An arginine on a target helix offers a binder both a positive charge and a long flank to pack against. It sits near an exposed strand in an antibiotic biosynthesis monooxygenase family protein from Bradyrhizobium. Every structure and binding effect here is computed, and none is measured.

Target: MFLRLYWSRLQPGAWEAVHDLYRRDFSRTNVPGRLGRWVTQDTNDPDCIITVTLWEDQAAIQAWESSEQYARSIVAIRPHLLGSQTVSLCEVKLEYPSGLLQALQQAAERFPLSPA

Starting nanobody: DVQLVESGGGLVQAGGSLGLSCAASGTISSYNLMGWYRQAPGKQREMVATSFNNGVILYADSAKGRFTISRDNAKNTVYLQMNSLKPEDTAVYYCNYFVLGYNEEADDYWGQGTQVTVSS

Modelled complex:
Amino acid sequence: MFLRLYWSRLQPGAWEAVHDLYRRDFSRTNVPGRLGRWVTQDTNDPDCIITVTLWEDQAAIQAWESSEQYARSIVAIRPHLLGSQTVSLCEVKLEYPSGLLQALQQAAERFPLSPA
Amino acid sequence: DVQLVESGGGLVQAGGSLGLSCAASGTISSYNLMGWYRQAPGKQREMVATSFNNGVILYADSAKGRFTISRDNAKNTVYLQMNSLKPEDTAVYYCNYFVLGYNEEADDYWGQGTQVTVSS
């Protein structure tokens, strides 16, 4: 299983607009092989937003990054960004407690990440 | 580093046509977006059309049916054919190159812009 970390910095005061984009457009999309999504704000830097996604495999990430949905999300968020963005792709090598990621996968299958 | 060379633009009568091109050179990512944005006086810059080098294309609603973006991946060049031009299409048109890379900063480069003027 893989974590994808999207590191971004916002224009000052842009959080409300970006939050609305994530809540409405991004989090409502059911993406094959994506098991979870967390949009996080750095506690020491309110303009630093790190989006963490959990994925079954790299093929699912590549399919997402080649999709129209990904293209639309990039175009939508860019006006609110200030300078640098990066992506880190991490393979999960150790987990505690054992079976945690399997439990999250089972939960995602019971409760799809569709909007309410 | 990426360099963008824009060409095209100019003055055209309403209902006319105009073509723009933008060639990217330098260190080119195998996965990138290239496209066109425009800015009219007193307005915010807006997307017109964007093309991924994987074949995905996006159009603004104002461009659909009149404008066509196309791409030559071998030349890293993007083209915008603008037909049925209206006075409201008058703006400075900017070429954009964008990549969100792994373990490196995003590449975001803009052309210097070219004026498109549509007279009634």
């Amino acid at each position: 299983m893989f974590l994808r970390l999207y590191w971004s910095r916002l224009q000052p005061g842009a959080w409300e607009a970006v939050h609305d984009l994530y809540r409405r457009d991004f989090s409502r999309t059911n993406v094959p092989g994506r098991l979870g999504r967390w949009v996080t704000q750095d506690t020491n830097d309110p303009d630093c937003i790190i989006t963490v996604t959990l994925w079954e495999d790299q093929a699912a990430i590549q399919a997402w990054e080649s999709s129209e949905q990904y293209a639309r999300s990039i175009v939508a968020i860019r006006p609110h960004l200030l300078g640098s963005q990066t992506v880190s792709l991490c393979e999960v090598k150790l987990e505690y407690p054992s079976g945690l990621l399997q439990a999250l996968q089972q939960a995602a299958e019971r409760f799809p990440l569709s909007p309410a | 580093d990426v360099q963008l060379v824009e060409s095209g633009g100019g003055l055209v009568q309403a209902g006319g046509s105009l073509g723009l091109s933008c060639a990217a050179s330098g260190t080119i990512s195998s996965y990138n977006l290239m496209g066109w944005y425009r800015q009219a006086p007193g307005k915010q810059r807006e997307m017109v059309a964007t093309s991924f080098n994987n074949g995905v294309i996006l159009y603004a609603d104002s461009a659909k049916g009149r404008f066509t973006i196309s791409r030559d991946n071998a030349k890293n060049t993007v083209y915008l054919q603008m037909n049925s031009l209206k006075p409201e299409d008058t703006a400075v048109y900017y070429c954009n190159y964008f990549v969100l890379g792994y373990n490196e900063e995003a590449d975001d480069y803009w052309g210097q812009g070219t004026q498109v003027t549509v007279s009634s």

Numbering runs sequentially along each chain, not by an antibody scheme. At the start, binder Tyr37, Asn96 and Asp108 meet this arginine, target Arg78, while CDR2 covers the helical surface and CDR3 follows the strand. Each mutant edits the incumbent, the best binder so far.

## Mutant 1

What does phenylalanine in place of Leu33 do? This CDR1 leucine only grazes target Val75.

Prediction: Affinity rises in the model, making this the incumbent. Phe33 takes over packing against target Ala71 from binder Phe52, and the larger ring probably fills the space better.

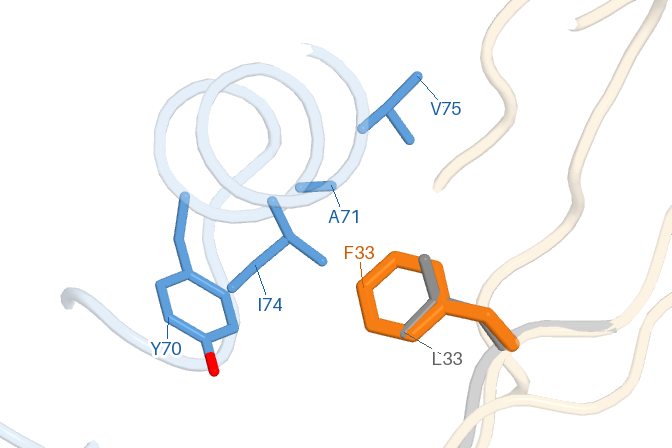
Phenylalanine in place of Leu33 near target Ala71 and Val75, with old side chains gray, new ones orange and target residues blue. The close-ups each come from a single predicted structure, whose polar contacts are dashed; the text follows the consensus of the predictions, so the two can differ.

## Mutant 2

What about leucine in place of Asn54, arginine in place of Val56 and isoleucine in place of Asn103? Asn54 hydrogen-bonds to target Ser66's backbone, Val56 rests against target Glu68, and Asn103 pairs backbones with target Val87.

Prediction: The mutant is far less likely to bind, by the model. No reliable pose emerges, so the cause is unresolved.

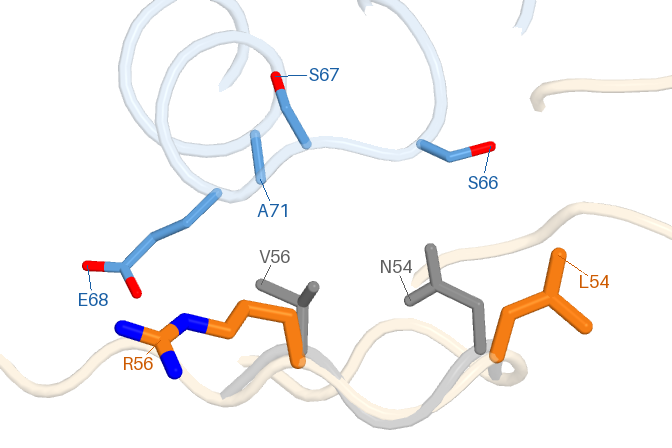
Leu54 and Arg56, laid onto the earlier design's pose, near target Ser66 and Glu68.

## Mutant 3

How does glutamate in place of Asp108 fare? This CDR3 aspartate forms a salt bridge with target Arg78.

Prediction: Computed affinity falls sharply, and the model cannot place the binder confidently. Since the charge is unchanged, the bridge may need aspartate's shorter reach.

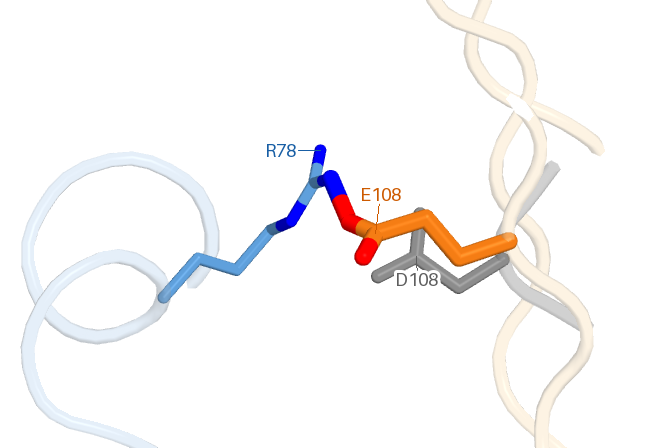
Glutamate in place of Asp108, with target Arg78.

## Mutant 4

What follows from leucine in place of Glu105? In the incumbent's CDR3, this glutamate hydrogen-bonds to target Gln85's backbone and lies against target Thr86.

Prediction: This is a poorer predicted binder. Leu105 packs against target Ser84 instead, perhaps too little return for the lost contacts.

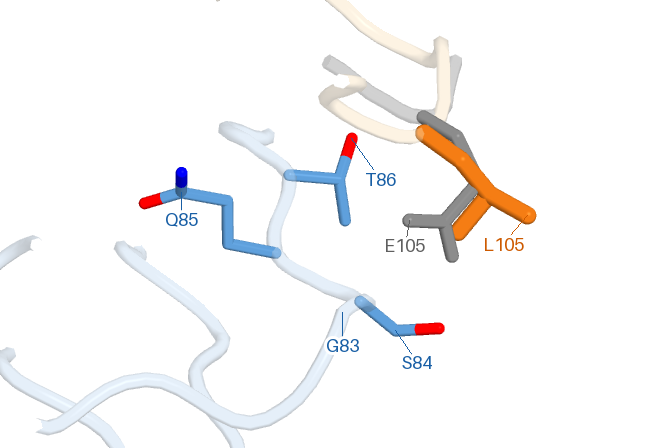
Leucine in place of Glu105, near target Ser84, Gln85 and Thr86.

## Mutant 5

What happens with isoleucine in place of Leu58, proline in place of Glu105 and serine in place of Ala106? Leu58 touches target Glu68, Ala71, Arg72 and Val75, Glu105 meets target Gln85 and Thr86, and Ala106 pairs backbones with Gln85.

Prediction: The trio is predicted to boost binding and carries forward. Ile58 keeps Ala71 and Arg72, binder Thr50 reaches Val75, and Pro105 only brushes the target. Ser106 adds a hydrogen bond to Gln85's backbone, which may help, though no edit is isolated.

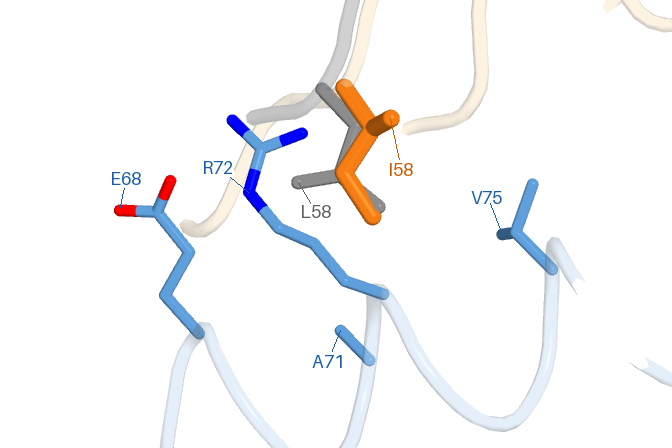
Isoleucine in place of Leu58, near target Ala71, Arg72 and Val75.

## Mutant 6

What comes of tyrosine in place of Phe33, valine in place of Phe98 and lysine in place of Ser106? Phe33 now contacts target Ala71 and Ile74, Phe98 touches target Ile74, Arg78 and Gln85, and Ser106 bonds to Gln85.

Prediction: Modelled affinity decreases greatly. Tyr33 shifts toward Arg78, Val98 scarcely reaches it, and binder Tyr37 loses its bond to it. Lys106 retains only the backbone pairing. Removing the ring at 98 plausibly leaves a gap, but any of the edits could contribute.

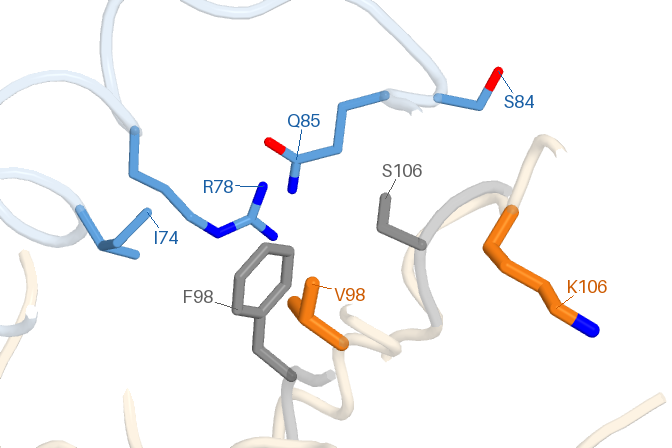
Val98 and Lys106, near target Ile74, Arg78 and Gln85.

## Mutant 7

How about isoleucine in place of Val56, tyrosine in place of Ile58 and phenylalanine in place of Glu104? Val56 touches target Glu68, Ile58 meets target Ala71 and Arg72, and Glu104 skims target Gln85 and Thr86.

Prediction: A far poorer predicted binder results, with no dependable pose. Either new ring might crowd the interface, though there are no contacts to confirm this.

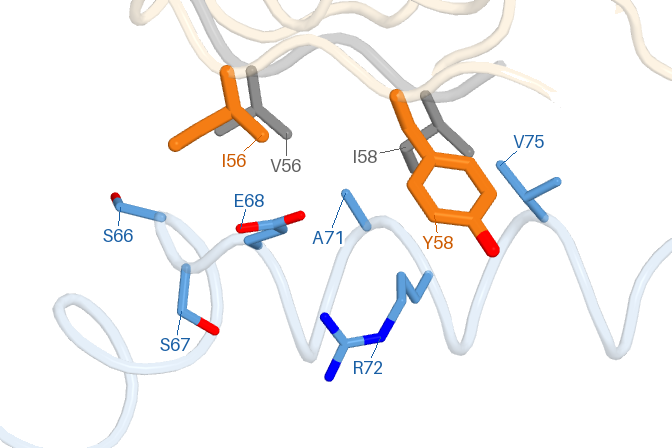
Ile56 and Tyr58, near target Glu68, Ala71 and Arg72.

## Mutant 8

What does glutamate in place of Phe33 bring? The ring lies against target Ala71 and Ile74.

Prediction: Modelled affinity decreases. Glu33 gains a salt bridge with target Arg78, but the ring's packing disappears and binder Phe98 also leaves Ile74. This patch seems to favor hydrophobic cover over another charge.

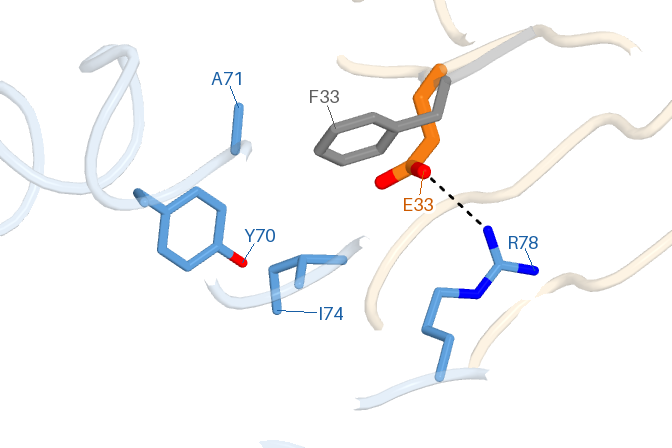
Glutamate in place of Phe33, near target Ala71, Ile74 and Arg78.

## Mutant 9

How does arginine in place of Tyr31 compare? This CDR1 tyrosine initially bonded to target Glu65's backbone but now has no stable contact.

Prediction: The mutant is more likely to bind, by the model, and becomes the incumbent. Arg31 only grazes target Glu65 and Tyr70, so attraction to the glutamate is a tentative explanation.

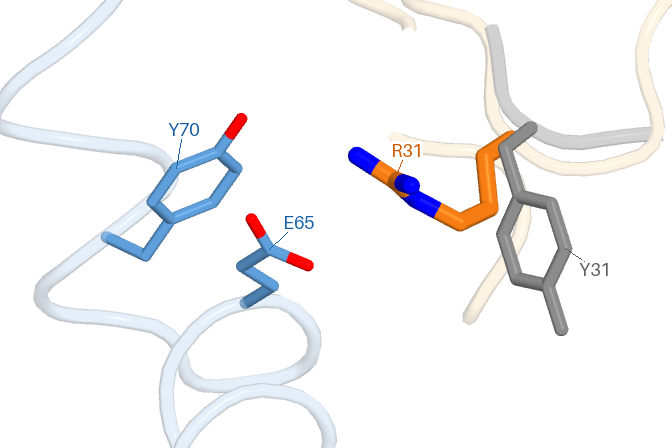
Arginine in place of Tyr31, near target Glu65 and Tyr70.

## Mutant 10

What results from tyrosine in place of Phe52, glutamate in place of Asn54 and isoleucine in place of Val56? These CDR2 residues touch target Tyr70, Ser66 and Glu68, respectively.

Prediction: Computed affinity increases, and all three edits are kept. Tyr52 bonds to target Glu65's backbone and packs against Tyr70 and Ala71, while Ile56 covers Ser67 as well as Glu68. Binder Phe33 also reaches target Val75. Together these gains may outweigh the hydrogen bond lost with Glu54, which makes no lasting contact.

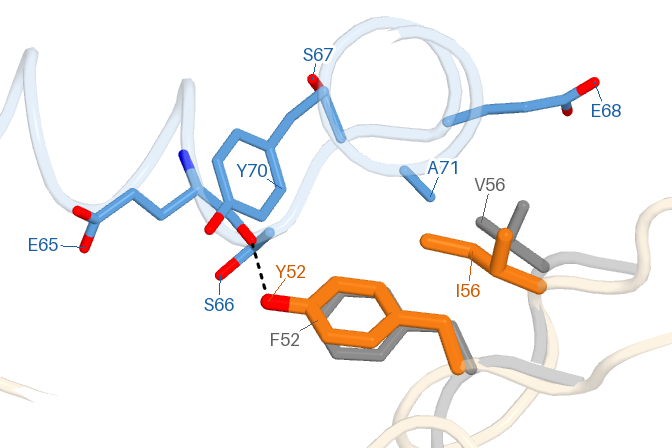
Tyr52 and Ile56, near target Glu65, Ser67, Glu68 and Tyr70.

## Mutant 11

What about tyrosine in place of Phe33, leucine in place of Ile57 and asparagine in place of Asp108? Phe33 covers target Ala71, Ile74 and Val75, Ile57 brushes target Arg72, and Asp108 bridges to target Arg78.

Prediction: These edits are predicted to diminish binding severely. Tyr33 keeps the packing and Leu57 makes no stable contact. Asn108 trades the salt bridge for a bond to Arg78's backbone, making the lost charge a likely culprit. Binder Tyr37 also loses its bond to Arg78. At target Glu65, Tyr52's bond goes, as does a salt bridge that Arg31 forms in the incumbent.

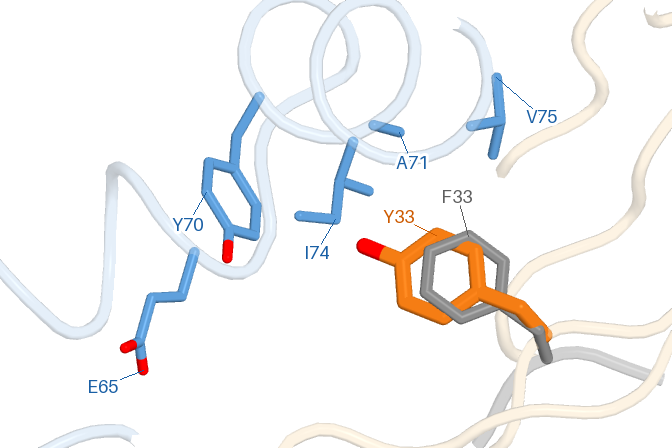
Tyrosine in place of Phe33, near target Ala71, Ile74 and Val75.

## Mutant 12

What follows from leucine in place of Ile57, tyrosine in place of Phe98 and alanine in place of Asp107? Ile57 grazes target Arg72, Phe98 packs against target Ile74, Arg78 and Gln85, and Asp107 has no regular partner.

Prediction: Modelled affinity holds about level, so the incumbent stays. Tyr98 preserves most of the packing and hydrogen-bonds to Gln85. Positions 57 and 107 remain peripheral, which probably explains their tolerance.

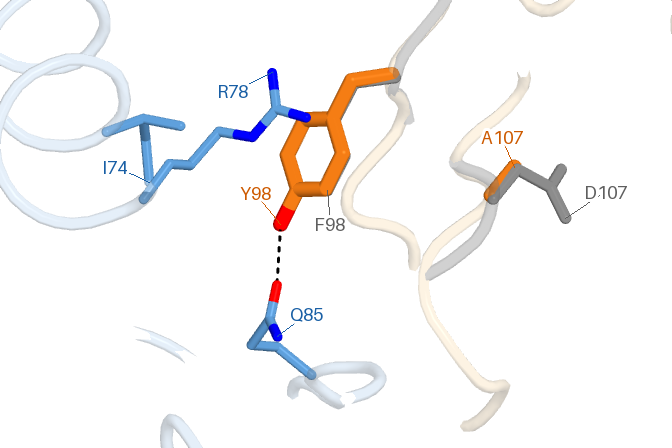
Tyr98 and Ala107, with target Ile74, Arg78 and Gln85.

## Mutant 13

How do proline in place of Phe33, alanine in place of Ile58 and tyrosine in place of Phe98 fare? Between them, the old residues cover target Ala71, Arg72, Ile74, Val75, Arg78 and Gln85.

Prediction: Computed affinity falls steeply, leaving no trustworthy pose. Tyr98 is tolerated in mutant 12, so suspicion rests on the smaller side chains at 33 and 58.

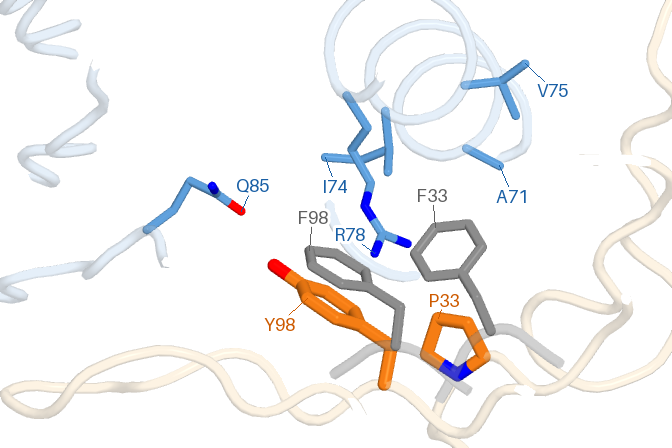
Pro33 and Tyr98, near target Ala71, Ile74 and Arg78.

## Mutant 14

What happens with asparagine in place of Arg31, glutamate in place of Ile57 and tryptophan in place of Phe98? Arg31 bridges to target Glu65, Ile57 skims target Arg72, and Phe98 meets target Ile74, Arg78 and Gln85.

Prediction: By the model, this mutant is less likely to bind. Asn31 loses the bridge, Glu57 stays marginal, and Trp98 keeps Ile74 and Arg78 but leaves Gln85. Either loss could matter.

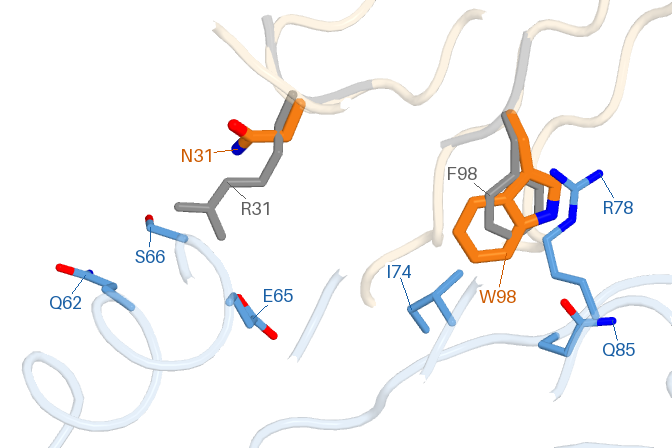
Asn31 and Trp98, near target Glu65, Ile74, Arg78 and Gln85.

## Mutant 15

What does alanine in place of Val99 do? This CDR3 valine has no consistent target contact.

Prediction: Computed affinity is essentially unchanged, and the edit is not kept. Ala99 also makes no contact, so the interface probably loses nothing.

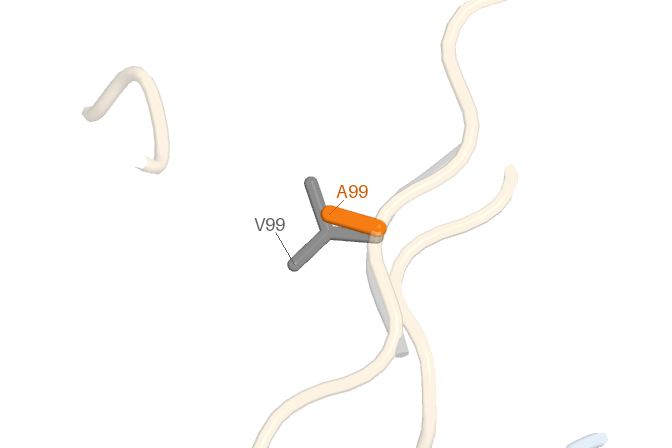
Alanine in place of Val99, with no target residue close enough to draw.

## Mutant 16

What does tyrosine in place of Phe98 do alone? The ring touches target Ile74, Arg78 and Gln85.

Prediction: Modelled binding stays about the same, and the incumbent stands. Tyr98 swaps packing against Gln85 for a hydrogen bond, apparently an even trade.

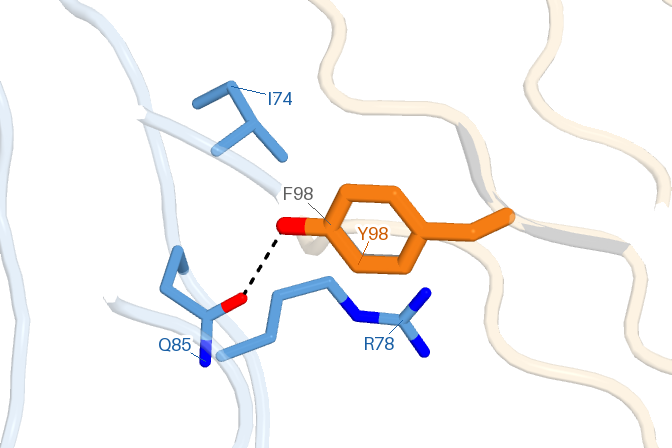
Tyrosine in place of Phe98, near target Ile74, Arg78 and Gln85.

## What this target wants

The overall best is mutant 10, a far better predicted binder than the start, with a confidently modelled interface.

Final nanobody: DVQLVESGGGLVQAGGSLGLSCAASGTISSRNFMGWYRQAPGKQREMVATSYNEGIIIYADSAKGRFTISRDNAKNTVYLQMNSLKPEDTAVYYCNYFVLGYNEPSDDYWGQGTQVTVSS

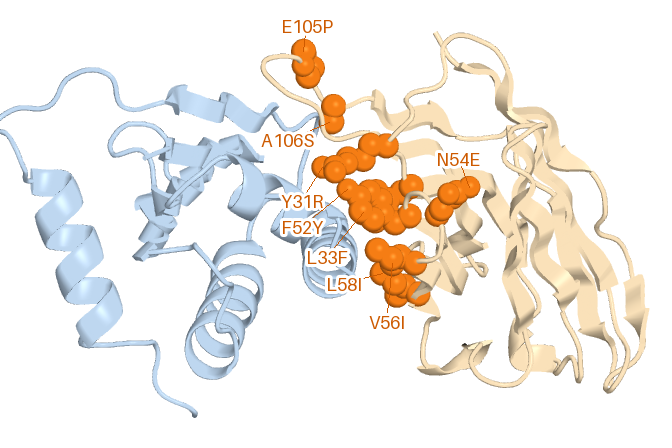
The final complex, with the target pale blue, the binder pale orange and side chains that differ from the start as orange spheres.

Around target Arg78, the predictions favor aspartate at binder position 108, supported by the unedited Tyr37 and Asn96, and phenylalanine or tyrosine at 98. They favor phenylalanine at 33 over target Ala71, Ile74 and Val75, and arginine at 31 beside target Glu65. Binder Tyr52, Ile56 and Ile58 cover the helical surface, though each arrives with other edits. Along the target strand, Leu100 and Tyr102 supply packing, while Asn103 and Ser106 pair backbones with target Val87 and Gln85.

The predictions argue against glutamate at 33 or 108 and leucine at 105. Less certainly, they discourage removing the charge at 108 or shrinking the side chains at 33, 58 or 98.